The target is a DUF304 domain-containing protein from Ferruginibacter sp.

Target sequence: MNENYKIDILKNTPNQSKEARIGKYIYMYGFLFVGIYYIIYTVSISRDWSNYPLGLVALIFSAKSYLQINGLWIYKRYFSINIDSIRWQKNIFDRANLRWSAIIQISFKNSSIDFKLATNKIKSFSLAHITALQIDELKELISRRSHESGIKYIAE

Starting minibinder sequence: DDDDDDADELFSVLLRLFLSDDDDDVEEALRKAEGFPPIAPLIKISAEMDEKFNGEGYADVLR

Structure prediction before any mutation:
Amino acid sequence: MNENYKIDILKNTPNQSKEARIGKYIYMYGFLFVGIYYIIYTVSISRDWSNYPLGLVALIFSAKSYLQINGLWIYKRYFSINIDSIRWQKNIFDRANLRWSAIIQISFKNSSIDFKLATNKIKSFSLAHITALQIDELKELISRRSHESGIKYIAE
Amino acid sequence: DDDDDDADELFSVLLRLFLSDDDDDVEEALRKAEGFPPIAPLIKISAEMDEKFNGEGYADVLR
Repeated sequence: MNENYKIDILKNTPNQSKEARIGKYIYMYGFLFVGIYYIIYTVSISRDWSNYPLGLVALIFSAKSYLQINGLWIYKRYFSINIDSIRWQKNIFDRANLRWSAIIQISFKNSSIDFKLATNKIKSFSLAHITALQIDELKELISRRSHESGIKYIAE
Repeated sequence: DDDDDDADELFSVLLRLFLSDDDDDVEEALRKAEGFPPIAPLIKISAEMDEKFNGEGYADVLR
């Protein structure tokens, strides 16, 4: 059975055009300029350190933009079901790679999918920002794969 | 220095937003930034860039 399933976990379709890439660089350099300007201004001219947080915030957003342009793995968002495993990443803190053989129970809830492992640990995938069509596709696919693998499946 | 606790709270929400990009984090960051008016536009601009180019949907929060 040849069943690779992957979705991007995004509310809207990303703009992949050349113009969009140029726009991302404009935002990145804009944040960089603002950040550098306010840090230099705070240190050299105003000496009012209350302006320092503004510069830091701008530099943080510049760094975020840079990492997103370069496709850093922490900003990739996906849910993937392969023959051997279920994998997802919503952010650096919410990611999993679960083998089907390690899962003993799946609970499909209104707000999440809970995977109970043989170690009795529970890994949850949040259904926030997942479209109703995608939820229906996930229900069918997970129900079928859990039946094929002998995994207890509970739909709520 | 009198608002250091409020700035620390804003910064921790911004770092969480940096890593997670959640609608609730954007909303919380904008609410916390009301005490720091020059920062709120930066949060909005970053969220608009994400919505415009990276497929995020913050429209209700930005409005």

Structures and outcomes alike were computed rather than measured, with each effect judged by comparing how favorably the modelled interfaces were rated.

## Mutant 1: F18V/I43V/S46A

The swaps F18V/I43V/S46A had a negative predicted effect relative to the starting design, which remained the baseline. In the binder's first helix, Phe18 had lain against target Ile60, Ala63 and Lys64. In its third helix, Ile43 had touched target Phe61, and Ser46 had touched Phe31 and Phe61. All three side chains shrank, perhaps loosening the fit, but the mutant could not be placed reliably and no single swap could be blamed.

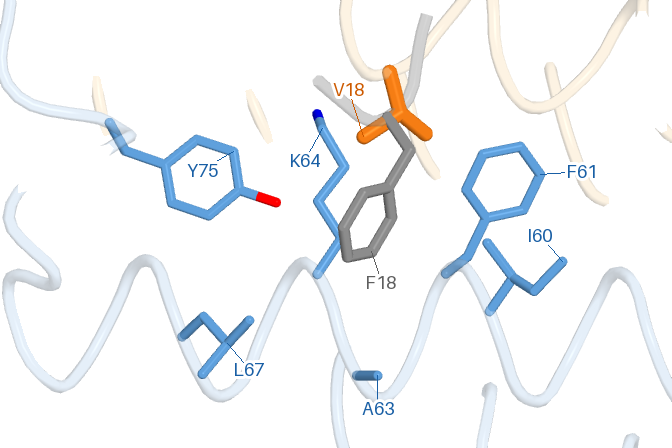
F18V laid onto the earlier design's pose near target Ile60, Ala63 and Lys64, with the old side chain gray, the new one orange and target residues blue. Throughout, dashed lines are the polar contacts of just the one model drawn; the discussion ignores those that don't recur across predictions.

## Mutant 2: I39R

For I39R, the predicted effect was negative. Binder Ile39, in the third helix, had rested on target Leu54 and Val57, and with arginine there the model found no convincing arrangement. These hydrocarbon side chains offer a charged group nothing to pair with, so arginine probably lost water around its charge without compensation.

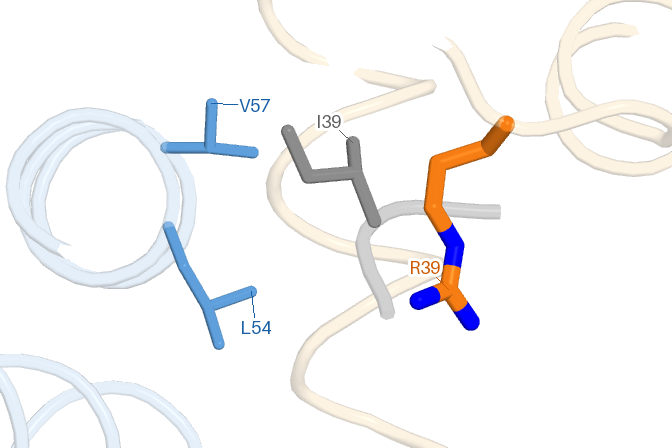
I39R laid onto the earlier design's pose, beside target Leu54 and Val57.

## Mutant 3: I45A

I45A came out roughly neutral in the prediction and was not kept. Binder Ile45, also in the third helix, had reached target Tyr27 and Phe31. Alanine reached only Phe31, while binder Met49 picked up target Ser65. Evidently, not every hydrophobic contact mattered equally, and this position could spare some bulk.

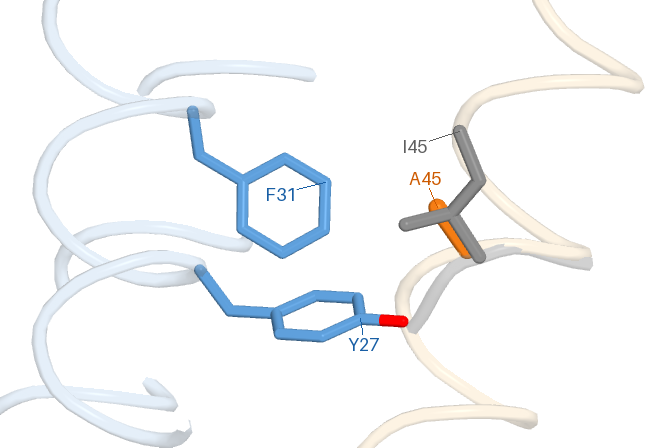
I45A with target Tyr27 and Phe31.

## Mutant 4: L15F/S20T/S46A

Together, L15F/S20T/S46A gave a positive predicted effect and became the baseline. In the first helix, binder Thr20 kept serine's backbone hydrogen bond to target Arg77 and its contact with Asn91, and added Phe93, plausibly through its extra methyl group. Binder Ala46 added target Tyr27 to Phe31 and Phe61, an aromatic setting that may suit a methyl better than a hydroxyl. Binder position 15 had no stable contact before or after.

Elsewhere, binder Asp21 gained target Tyr75, Leu42 lost target Phe61, and Ile45 lost both its aromatic partners. The credit could not be divided, although S46A now seemed less likely to have caused the first mutant's decline.

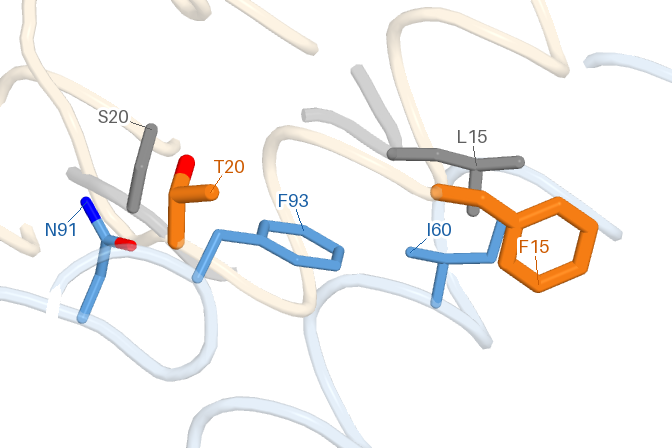
S20T and L15F, with target Ile60, Asn91 and Phe93.

## Mutant 5: F11L

With F11L, the predicted effect was negative. In the baseline, the ring of binder Phe11 extended from the first helix across target Pro53, Leu56, Val57 and Ile60. The leucine version had no dependable placement. Since leucine is also hydrophobic, the likely shortfall was size and shape: it cannot cover a surface as a broad, flat ring does.

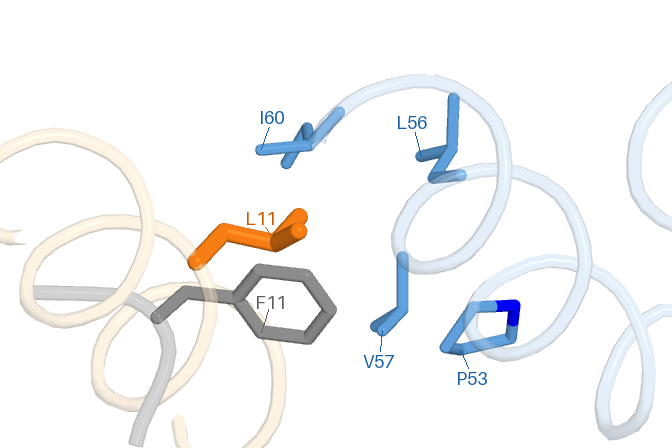
F11L with target Pro53, Leu56, Val57 and Ile60.

## Mutant 6: F18V/F53K/A59S

The combination F18V/F53K/A59S produced a strongly negative predicted effect. Binder Phe18 had covered target Ile60, Ala63, Lys64 and Leu67, while Phe53, in the third helix, had lain along target Gly23, Lys24 and Tyr27. The binder's loop residue Ala59 had no lasting partner. Two rings vanished at once, and the new lysine may have been repelled by target Lys24, but no trustworthy complex emerged to separate these possibilities.

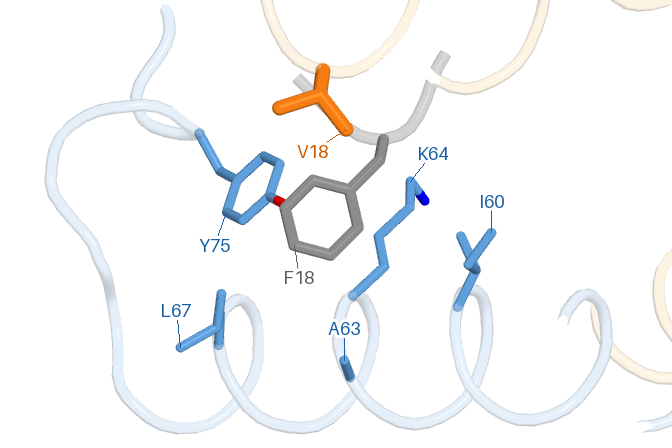
F18V laid onto the earlier design's pose, with target Ile60, Ala63, Lys64, Leu67 and Tyr75.

## Mutant 7: A7L

A7L had a positive predicted effect and joined the baseline. Binder Ala7, early in the first helix, had made no consistent contact, whereas leucine reached target Pro53. Proline's ring offers a nonpolar surface, so the longer side chain probably extended the hydrophobic patch already covered by binder Phe11. Farther away, binder Asp50 met target Tyr27, and binder Tyr58 formed a hydrogen bond to target Lys64.

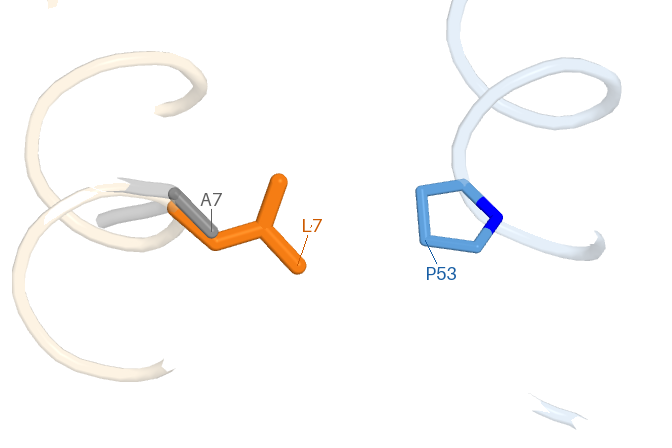
A7L with target Pro53.

## Mutant 8: D1S/P38G/G57D

After D1S/P38G/G57D, three swaps outside the binder's helices, the predicted effect was sharply negative. Binder Asp1 had no regular partner, Pro38 had touched target Leu54, and Gly57 had made a backbone hydrogen bond to target Asn12. The mutant's position on the target was unresolved. Glycine permits backbone angles that other residues resist, so aspartate may have distorted that loop, though this swap was not isolated.

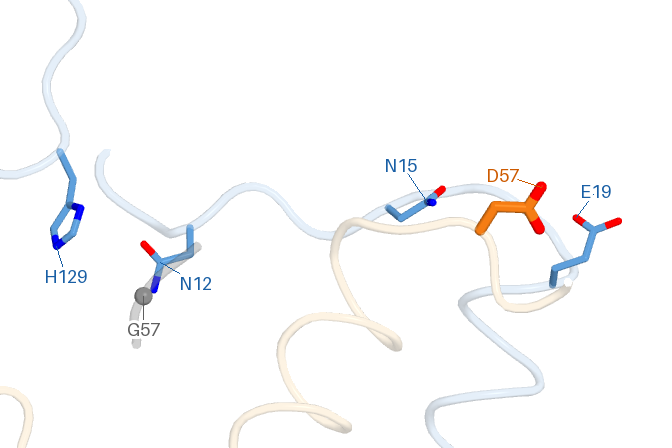
G57D laid onto the earlier design's pose, with target Asn12, Asn15, Glu19 and His129.

## Mutant 9: D23V/P38G/A59D

The predicted effect of D23V/P38G/A59D was positive, and all three swaps were carried forward. Binder Asp23, in the second helix, had grazed target His129, while valine had no stable partner. Gly38 only brushed the target Leu54 that proline had contacted, and binder position 59 remained uninvolved.

Elsewhere, binder Ile45 regained target Tyr27 and Phe53 added target Ala20. Binder Ala46 and Asp50 lost interactions with Tyr27, and the Tyr58 bond to target Lys64 disappeared. These shifts did not clearly explain the gain. P38G was tolerable here, however, which strengthened the suspicion about G57D.

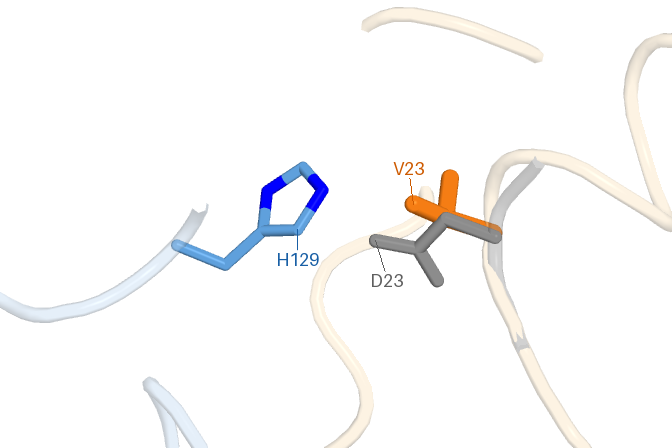
D23V with target His129.

## Mutant 10: F18V

On its own, F18V had a large negative predicted effect. Binder Phe18 had spanned target Ile60, Ala63, Lys64 and Leu67, with a backbone hydrogen bond to Tyr75, and valine left no credible complex. Lysine's long hydrocarbon stem can support a ring, making this patch more nonpolar than it sounds. Valine was probably too short to fill it, which may also account for part of the declines in mutants 1 and 6.

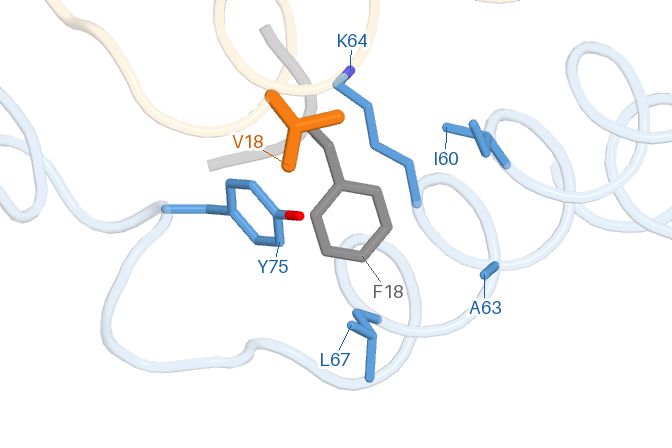
F18V laid onto the earlier design's pose, among target Ile60, Ala63, Lys64, Leu67 and Tyr75.

## Mutant 11: F18L

F18L gave a negative predicted effect, milder than valine's. Binder Leu18 kept target Ala63, Lys64 and the bond to Tyr75, but missed Ile60 and Leu67, suggesting it filled only part of the ring's space. New contacts from binder Leu17 to target Lys64 and from Val23 to target His129 did not compensate. Binder Ile45 also lost target Tyr27, and Glu56 lost its backbone bond to target Asn12.

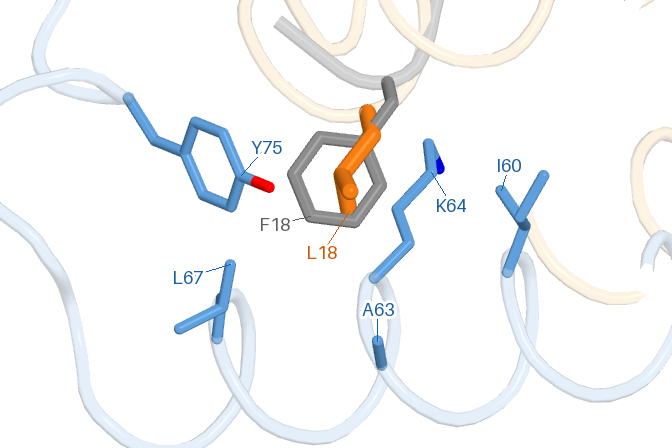
F18L with target Ile60, Ala63, Lys64, Leu67 and Tyr75.

## Mutant 12: F18G

For F18G, the predicted effect was strongly negative, and the binder could not be positioned with confidence. Glycine left no side chain to cover the target patch from Ile60 to Leu67. Its flexibility also tends to destabilize helices, so it may have weakened the binder's first helix as well.

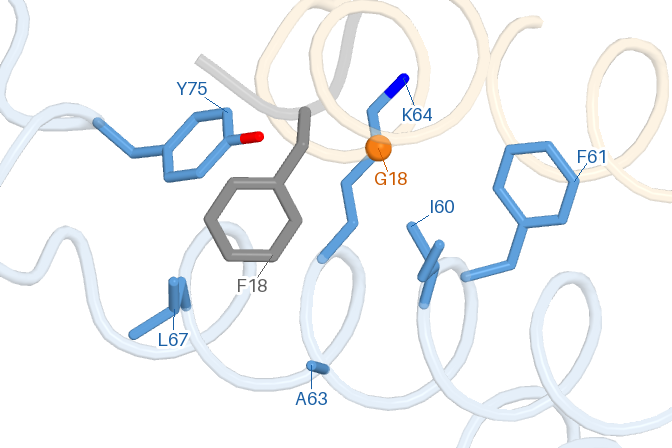
F18G with target Ile60, Phe61, Ala63, Lys64, Leu67 and Tyr75.

## Mutant 13: T20S/A46P/F53A

A large negative predicted effect followed T20S/A46P/F53A, and the model settled on no reliable complex. Binder Thr20 had touched target Asn91 and Phe93, Ala46 had met Phe31 and Phe61, and Phe53 had covered Ala20, Gly23, Lys24 and Tyr27. Serine had been workable in the starting design, so the likelier causes were a proline disrupting the third helix, the loss of the ring, or both.

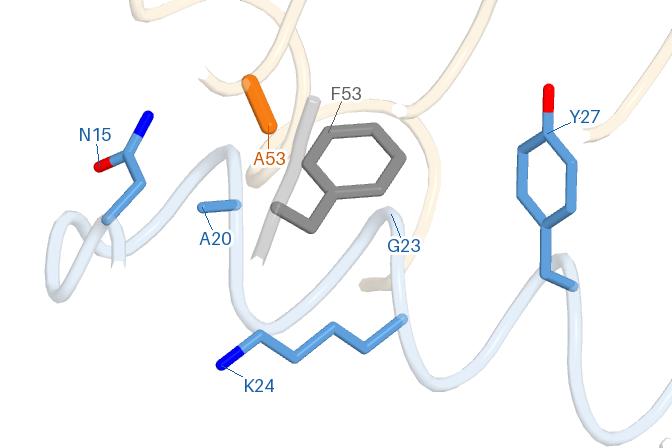
F53A laid onto the earlier design's pose, with target Asn15, Ala20, Gly23, Lys24 and Tyr27.

## Mutant 14: F18I

F18I was strongly negative in its predicted effect. Binder Ile18 retained target Ile60, Lys64 and the bond to Tyr75, but lost Ala63 and Leu67. Binder Leu14 gained target Ile60, while Ile45 and Glu56 lost the same contacts as with leucine. Isoleucine matches leucine in size but, like valine, branches next to the backbone. That shape may have fitted the helix and the patch less well.

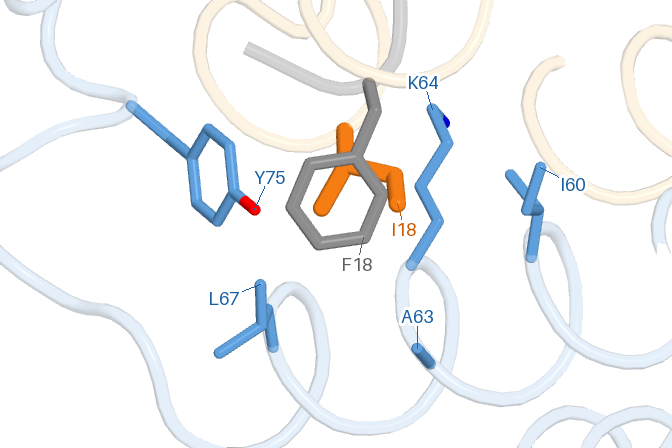
F18I with target Ile60, Ala63, Lys64, Leu67 and Tyr75.

## Mutant 15: L19E/D24N/G55H

With L19E/D24N/G55H, the predicted effect was heavily negative. Binder Leu19 had rested against target Phe93, Gly55 had bonded backbone to backbone with target Asn12, and Asp24 had no steady partner. Glutamate put a charge where a nonpolar contact had been, and histidine may have crowded the closely approaching loop. Without a dependable model of the complex, either explanation remained possible.

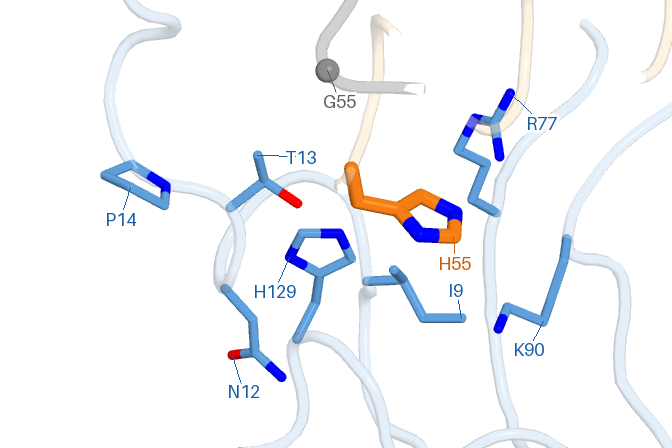
G55H with nearby target residues, including Asn12, Thr13, Pro14 and Arg77.

## Mutant 16: D21G

D21G produced a positive predicted effect and entered the baseline. Binder Asp21, in the loop after the first helix, had formed a salt bridge with target Lys64, hydrogen bonds to Gln68 and Arg77, and a contact with Tyr75. Glycine merely skimmed Lys64 and Arg77. However, neighboring binder Asp22 gained a salt bridge with target Arg77 and a hydrogen bond to Asn91. A more flexible loop probably allowed a better polar arrangement, so a well-connected residue was not necessarily the best one.

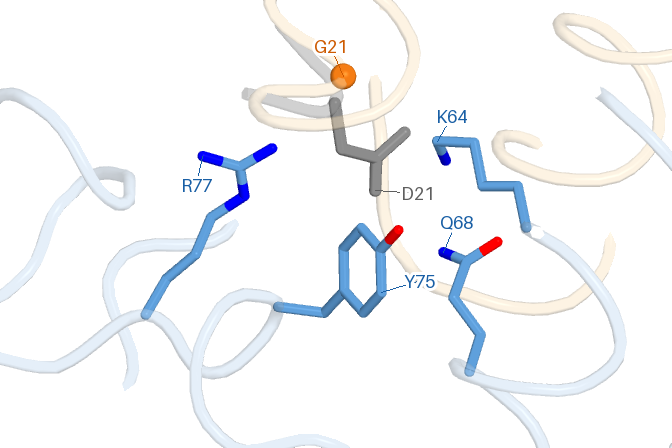
D21G with target Lys64, Gln68, Tyr75 and Arg77.

## Mutant 17: F18V/D24E/D60E

The predicted effect of F18V/D24E/D60E was negative. Binder Val18 kept only target Lys64 and the backbone bond to Tyr75. Binder Glu24 just grazed target His129, and position 60 still had no stable contact. Binder Leu14 gained target Phe61, and Asn54 replaced Asp50 in bonding to target Gln68. The missing ring was the likeliest cause, though the contacts did not explain why the decline was smaller than in mutant 10.

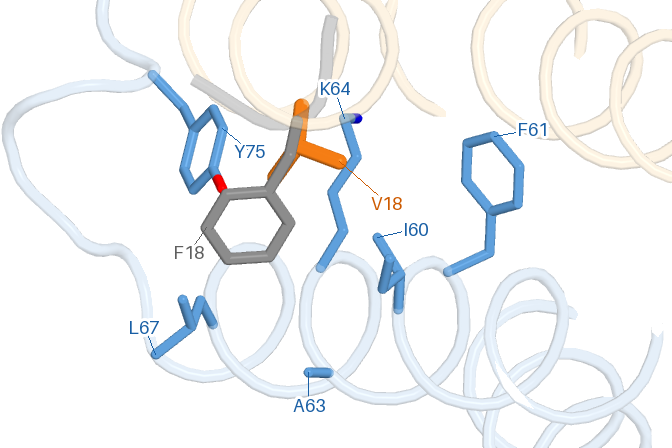
F18V with target Ile60, Phe61, Ala63, Lys64, Leu67 and Tyr75.

## What the predictions favored

The best design was mutant 16, carrying A7L/L15F/S20T/D21G/D23V/P38G/S46A/A59D. It rated far above the start, with a confidently predicted interface.

Final sequence: DDDDDDLDELFSVLFRLFLTGDVDDVEEALRKAEGFPGIAPLIKIAAEMDEKFNGEGYDDVLR

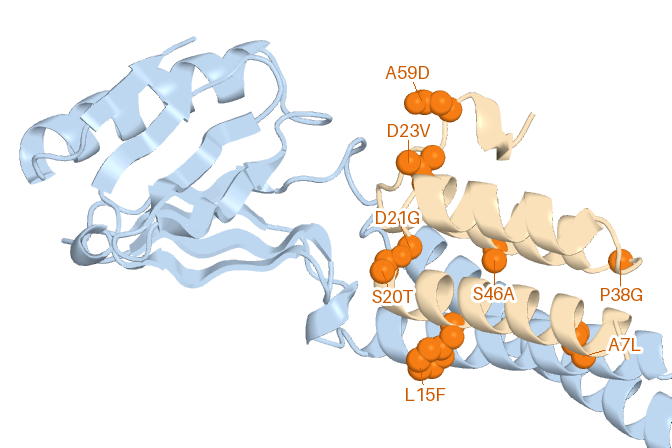
The whole final complex, with the target pale blue, the binder pale orange and side chains that differ from the start as orange spheres.

The predictions favored broad nonpolar coverage from the binder's first and third helices. The clearest preferences were phenylalanine at binder position 18, against target Ile60, Ala63, Lys64 and Leu67, and at position 11, against target Pro53, Leu56, Val57 and Ile60. Leucine at binder position 7 extended that coverage, and position 39 preferred isoleucine to arginine beside target Leu54 and Val57. Binder Leu42, Ile43 and Ala46 covered the target surface around Phe31 and Phe61, while position 45 tolerated a smaller residue. Binder Phe53 against target Tyr27, and Leu19 and Thr20 against target Phe93, looked worth keeping, although they were changed only in combinations.

Polar contacts complemented this surface. Binder Gly21 was favored, with Asp22 pairing with target Arg77. Binder Asp50, Glu56 and Asp59 formed salt bridges with target Lys64, Arg77 and Lys11, respectively, though their individual value was not established.

The predictions argued most firmly against shrinking the rings at binder positions 11 and 18 or putting a charge at position 39. More tentatively, they disfavored removing Phe53, charging position 19, placing proline in the third helix, and replacing Gly55 or Gly57 in the binder loop beside target Asn12.